A phenylalanine on a loop of glyoxalase, the target, marks one edge of the binding site, which spreads across strands rich in aromatic and aliphatic side chains. The binder is a helical minibinder of 78 residues.

Target sequence: MNRVTHFEIPSEHPEVSMKFFADVFGWKFEQFCEQQYWLAISGDESTPGINGAIMKPVERNQPVCNTINVQNLDETIQKIEKAGGKIVKPKFAIPSYGWLAFFMDTDGNCHGIVEEDKAAR

Starting binder: GVDELLERIESLMLKAVEKAKAKDPENLAHLYFGYSTGFVMAVLENLNEEEAKKAYEKLYKMLEEVFDKYLEKVEKEQ

A model of the two together, with the target as the first chain:
Amino acid sequence: MNRVTHFEIPSEHPEVSMKFFADVFGWKFEQFCEQQYWLAISGDESTPGINGAIMKPVERNQPVCNTINVQNLDETIQKIEKAGGKIVKPKFAIPSYGWLAFFMDTDGNCHGIVEEDKAAR
Amino acid sequence: GVDELLERIESLMLKAVEKAKAKDPENLAHLYFGYSTGFVMAVLENLNEEEAKKAYEKLYKMLEEVFDKYLEKVEKEQ
Repeated sequence: MNRVTHFEIPSEHPEVSMKFFADVFGWKFEQFCEQQYWLAISGDESTPGINGAIMKPVERNQPVCNTINVQNLDETIQKIEKAGGKIVKPKFAIPSYGWLAFFMDTDGNCHGIVEEDKAAR
Repeated sequence: GVDELLERIESLMLKAVEKAKAKDPENLAHLYFGYSTGFVMAVLENLNEEEAKKAYEKLYKMLEEVFDKYLEKVEKEQ
């Protein structure tokens, strides 16, 4: 509900980065589908926080990406555009998960947005 | 270039779809956002605004094809 629910940290050396976050913060990691992409479990679900991922970037200057969950994607897109943001990727469905879009804020930082909907197609 | 990066992302996403299960659509979405972030950086560094719109359209169409394949795979496994 308008909160960041996922983060992605790019790392040129994911194993070193994963060890750092594990040693300092106790994060646990699971590789996803043999990709250079590791799910980061940042803590117990009963405590405040969010999960994310560490990934090897596909572009050298790839920044951290956050995903925001929203209640109504169409309304959020309209608000983004009115506030001076730009929709980079228009609304689309990921089957069995939801409706997604990708936008740039007023400083040019990219963000994902998701309306969860298991009936999305 | 930007087109070559798109082809690489498509290959990576298709490999992820080959391994992904019916329970994995959220993680596939997040993987897509991660790769898309890298793609947008390449677009912004290399393309003007008109060229960028065309590049984003190619990314969108590639995603539709990838997730169509994921849906087909999951339906066959049920």

All structures and binding changes here are computed predictions, not measurements. Each round is compared with the baseline, the best design so far, and its substitutions carry forward only where stated.

Problem: What does L31I do in the binder's second helix?

Solution: It is expected to hurt. Isoleucine touches the same target residues as leucine, Phe32, Gln35 and Tyr37, so the contacts leave the loss unexplained. Branching near the backbone may suit the helix less well.

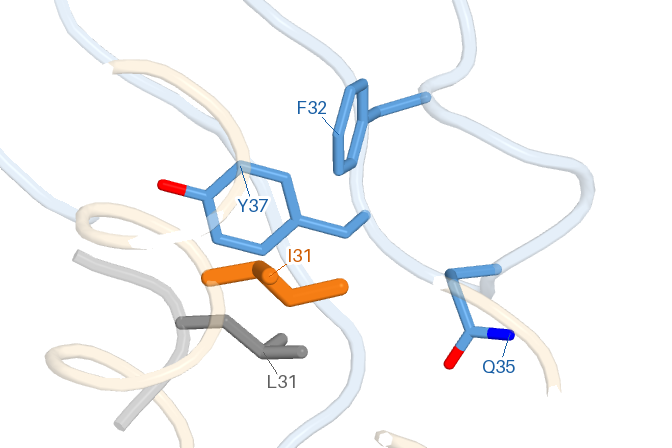
L31I is shown with the old side chain gray, the new one orange, and target Phe32, Gln35 and Tyr37 blue. Throughout, dashed lines are the polar contacts of just the one model drawn; the text follows the consensus of the predictions, so the two can differ.

Problem: How do E26F, A29L and Y35V fare together in the second helix?

Solution: They are expected to hurt badly. Position 26 stays against target Tyr97, while position 29 keeps target Ile94 and trades Tyr97 for Leu100. Val35 retains target Val58 but loses the tyrosine's contact with Met55 and hydrogen bond to Gln35. That loss may matter, though no substitution is isolated.

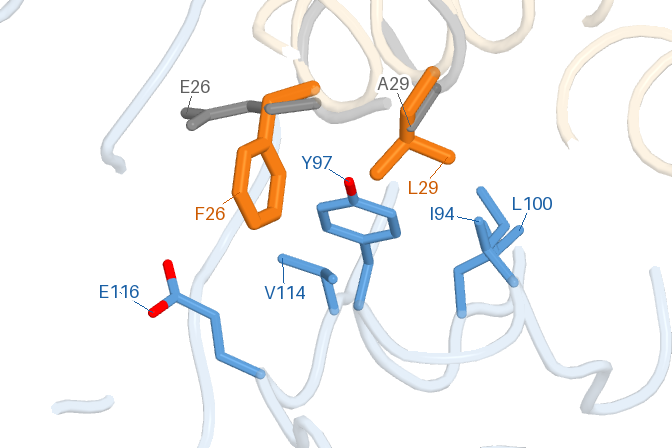
A29L and E26F appear beside target Ile94, Tyr97 and Leu100.

Problem: What follows from D24I, in the loop before the second helix?

Solution: A large loss in binding is predicted. Asp24 lies against target Phe32, whereas the variant cannot be placed reliably. Aspartate often caps the start of a helix, a role isoleucine could not fill.

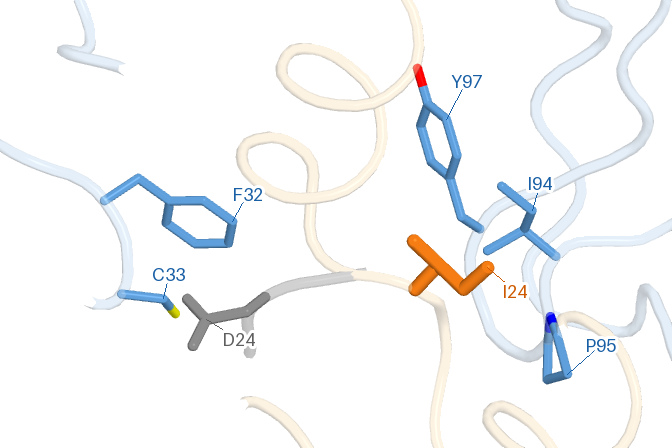
D24I is laid onto the earlier pose, near target Phe32 and Cys33.

Problem: What if A16Y in the first helix, A20F in the following loop and T37I in the second helix are combined?

Solution: This is expected to hurt severely. Originally, Ala16 meets target Gln35, Ala20 grazes Cys33, and Thr37 rests against Gln62, Pro63 and Cys65. The variant has no dependable placement, perhaps because the added bulk does not fit.

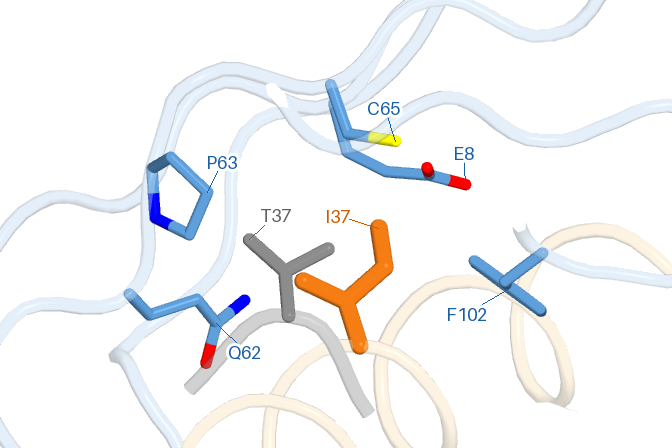
T37I is shown with target Gln62, Pro63 and Cys65.

Problem: How does the second helix respond to Y32H?

Solution: Predicted binding falls sharply. Binder Tyr32 lies against target Phe92, and with histidine the binding arrangement becomes uncertain. A smaller, more polar ring probably suits this hydrophobic patch poorly.

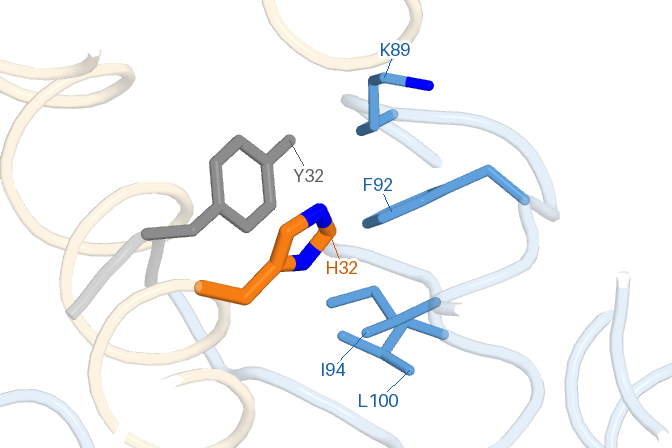
Y32H is overlaid on the earlier pose, beside target Phe92, Ile94 and Leu100.

Problem: What is the effect of A16T in the first helix?

Solution: It is expected to hurt. Threonine keeps alanine's contact with target Gln35 and adds Phe32 and Cys33. However, Gln35 loses its backbone hydrogen bond with binder Leu12 and its contact with Leu31, suggesting that extra bulk disturbs the neighbours.

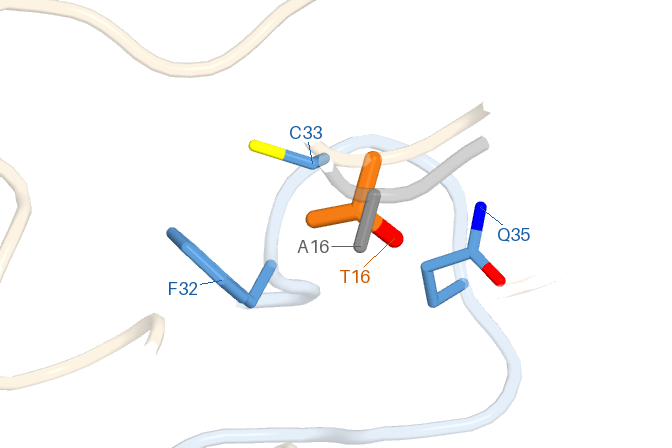
A16T appears with target Phe32, Cys33 and Gln35.

Problem: What does Y60R do in the third helix?

Solution: Little change is expected. Tyrosine touches target Lys89 and Phe92, while arginine finds no lasting partner, and binder Gly34 loses its backbone hydrogen bond to target Glu8. The tyrosine's packing therefore seems dispensable.

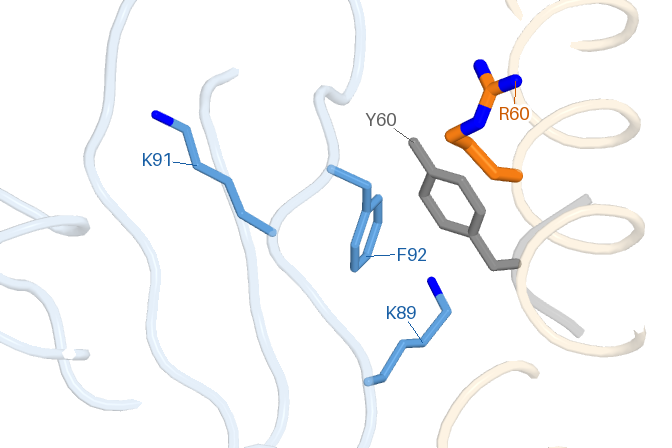
Y60R is drawn near target Lys89 and Phe92.

Problem: How does S36I fare in the middle of the second helix?

Solution: It is expected to hurt greatly. Isoleucine keeps serine's contact with target Phe102 and adds Phe92, but binder Val40 leaves Phe102, and backbone hydrogen bonds to target Gln35 and Glu8 disappear. The larger side chain may wedge the surfaces apart.

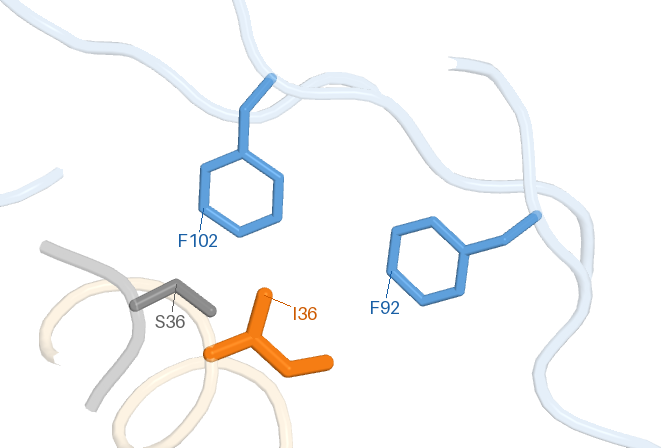
S36I is shown beside target Phe92 and Phe102.

Problem: What comes of I9V, G38H and E49W, one in each helix?

Solution: Modelled binding is far worse. The original residues only brush the target: Ile9 at Val58, Gly38 at Val58, Glu59 and Gln62, and Glu49 at Lys86. No trustworthy complex emerges for the variant. Histidine may lack room where glycine sits, but the effects cannot be separated.

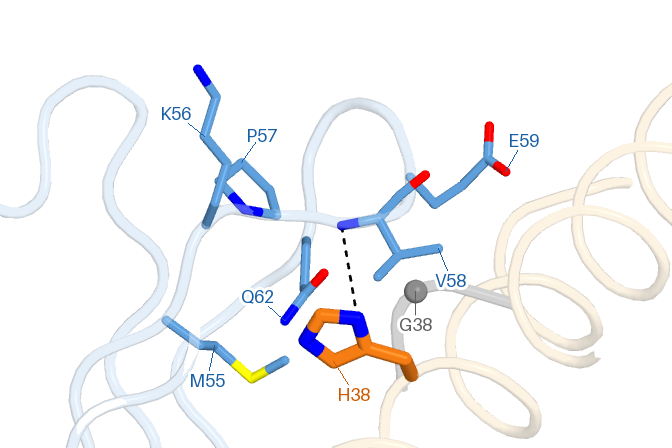
G38H appears among target Val58, Glu59 and Gln62.

Problem: What happens with L31F in the second helix?

Solution: It is expected to help, and joins the baseline. Like leucine, phenylalanine meets target Phe32, Gln35 and Tyr37, and its ring may fill this aromatic corner better. Nearby, binder Phe33 gains target His6 and Ile94, while binder Tyr32 moves from Phe92 to Leu100, so the benefit could be partly indirect.

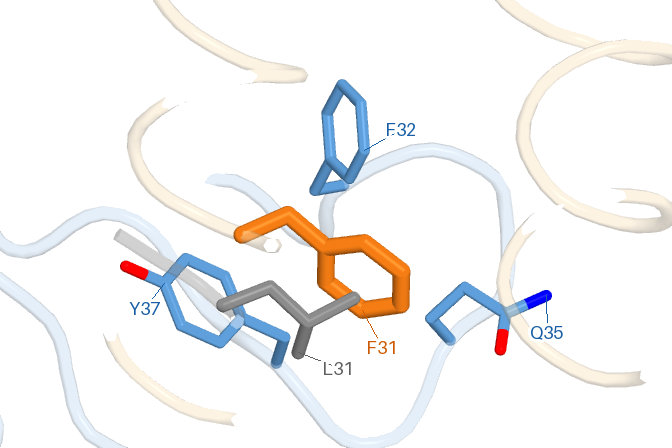
L31F is shown with target Phe32, Gln35 and Tyr37.

Problem: How does Y60N, in the third helix, affect this baseline?

Solution: It is expected to hurt. Tyr60 now touches target Phe92 and Ala93; asparagine keeps Phe92 and hydrogen-bonds to Lys89. Binder Tyr32 and Phe33 give up their newly gained contacts, which may outweigh the added bond in this setting.

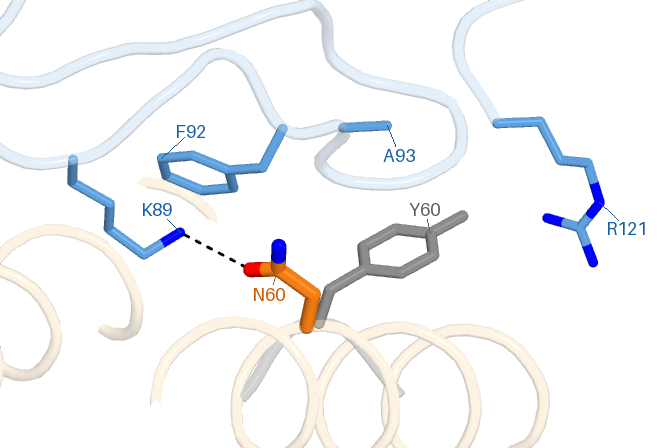
Y60N is drawn beside target Lys89, Phe92 and Ala93.

Problem: What about E64I, one turn along the third helix?

Solution: Predicted binding suffers heavily. Glutamate forms a salt bridge with target Arg121, whereas isoleucine makes no consistent contact. Losing the charge pair and exposing a hydrophobic group are both plausible costs.

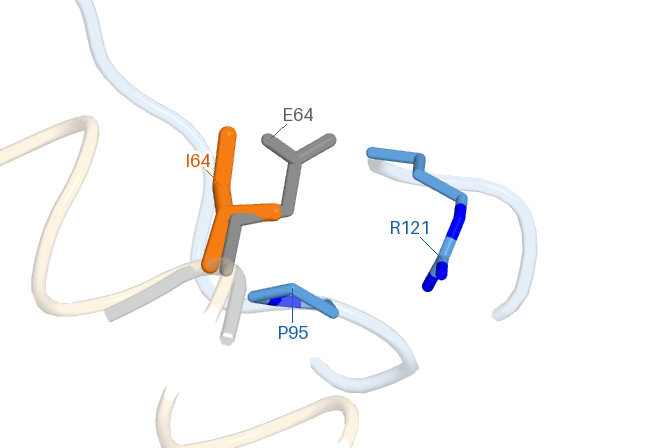
E64I appears near target Pro95 and Arg121.

Problem: What does H30N do in the second helix?

Solution: It is expected to hurt a great deal. Asparagine preserves histidine's contact with target His6 and backbone hydrogen bond to Tyr37, so local contacts offer no explanation. Binder Phe33 does shift away from target His6, Ile94 and Tyr97.

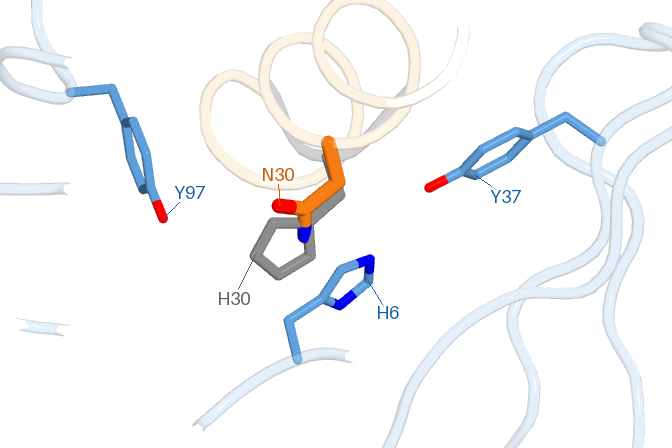
H30N is shown with target His6, Tyr37 and Tyr97.

Problem: How does H30F fare at that position?

Solution: A large loss is again predicted. The links to target His6 and Tyr37 persist, although binder Phe33 loses His6, and binder Tyr56 and Glu57 lose Phe92. Taken together, the replacements suggest that this position needs histidine's combination of a ring and polar nitrogens.

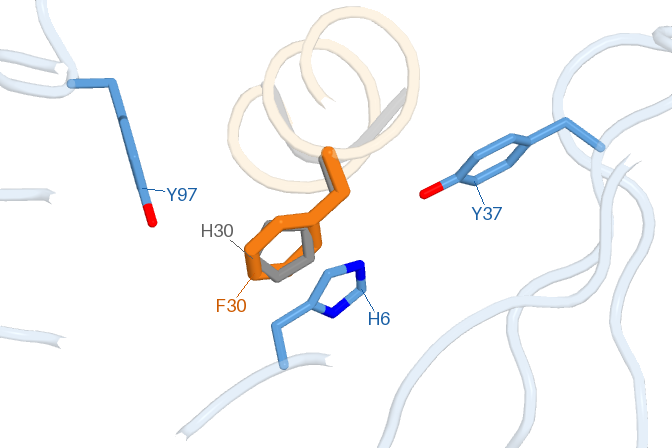
H30F is drawn among target His6, Tyr37 and Tyr97.

Problem: What results from P25L and F33I in the second helix, with L59H in the third?

Solution: The set is expected to be roughly neutral. Leu25 reaches target Ser96, where proline has no stable contact, and His59 turns a glancing contact with target Lys89 into a hydrogen bond. Ile33 touches only target Leu100 and Phe102, a narrower footprint than phenylalanine's. Gains and losses may cancel.

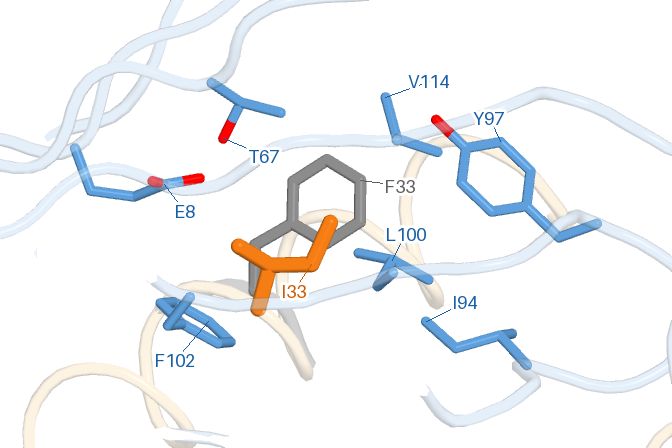
F33I appears with target Ile94, Leu100 and Phe102.

Problem: What does F33I do alone?

Solution: It is expected to help, and is carried forward. Phenylalanine spans target His6, Thr67, Ile94, Tyr97, Leu100 and Val114, while isoleucine keeps just Ile94 and Leu100. Binder His30 gains hydrogen bonds to target His6 and Tyr97, possibly because a smaller neighbour lets it settle. The previous round's other substitutions apparently offset this benefit.

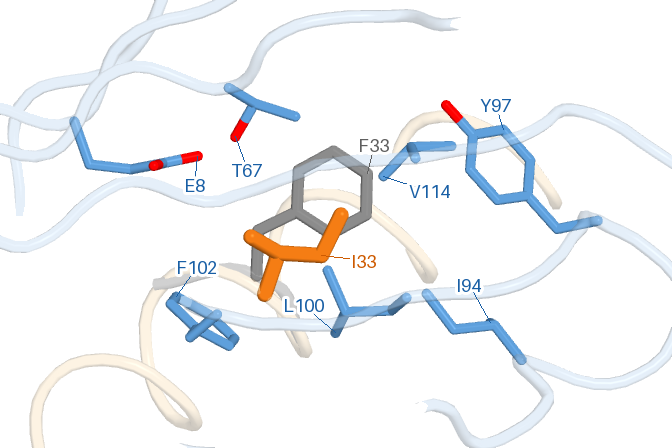
F33I is shown beside target Ile94, Tyr97 and Leu100.

Problem: What happens when P25L and the reversion F31L in the second helix accompany Y60N in the third?

Solution: Together they are expected to help, and all enter the baseline. Leu25 adds a contact with target Ser96, and Leu31 retains Phe32, Gln35 and Tyr37. Asn60 keeps target Phe92 and exchanges Ala93 for a hydrogen bond to Lys89. Binder Leu12 also recovers its backbone hydrogen bond to target Gln35. Since Y60N alone is unfavorable on an earlier baseline, context seems to matter, and no single substitution can take the credit.

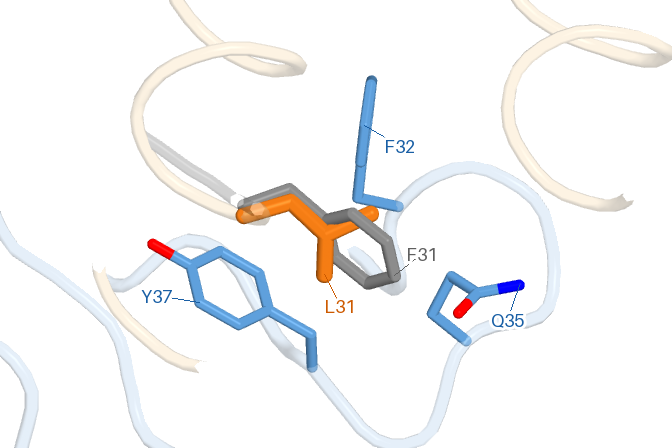
F31L is drawn with target Phe32, Gln35 and Tyr37.

The best design overall carries P25L, F33I and Y60N. Its interface is confidently modelled, and it is predicted to bind far better than the start.

Final binder: GVDELLERIESLMLKAVEKAKAKDLENLAHLYIGYSTGFVMAVLENLNEEEAKKAYEKLNKMLEEVFDKYLEKVEKEQ

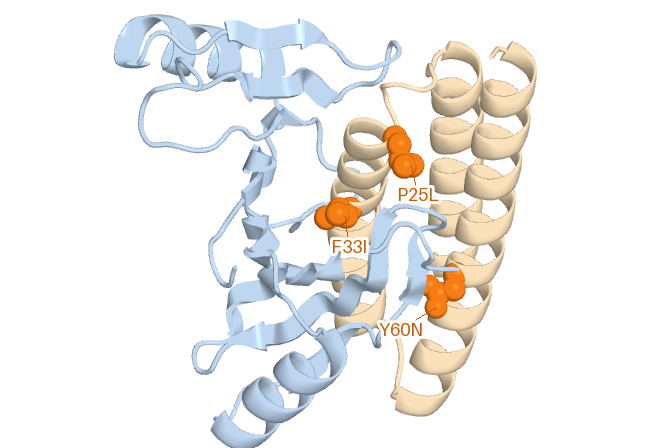
The whole final complex shows the target in pale blue and the binder in pale orange, with side chains that differ from the start as orange spheres.

The predictions favor a binder whose second helix carries the interface. They prefer histidine at 30 beside target His6, leucine or phenylalanine at 31 against target Phe32 and Tyr37, tyrosine at 32 near target Phe92, and a compact isoleucine at 33 against target Leu100. Binder Tyr35 appears worth keeping for its hydrogen bond, as do the acidic Asp24 and Glu64. Leu25 and Asn60 are favored only in combination, alongside Leu31 and Ile33.

The predictions disfavor isoleucine at binder positions 24, 31, 36 and 64, and added bulk at 16. With less certainty, they also discourage larger side chains at 37 and 38, where the helix runs close to the target.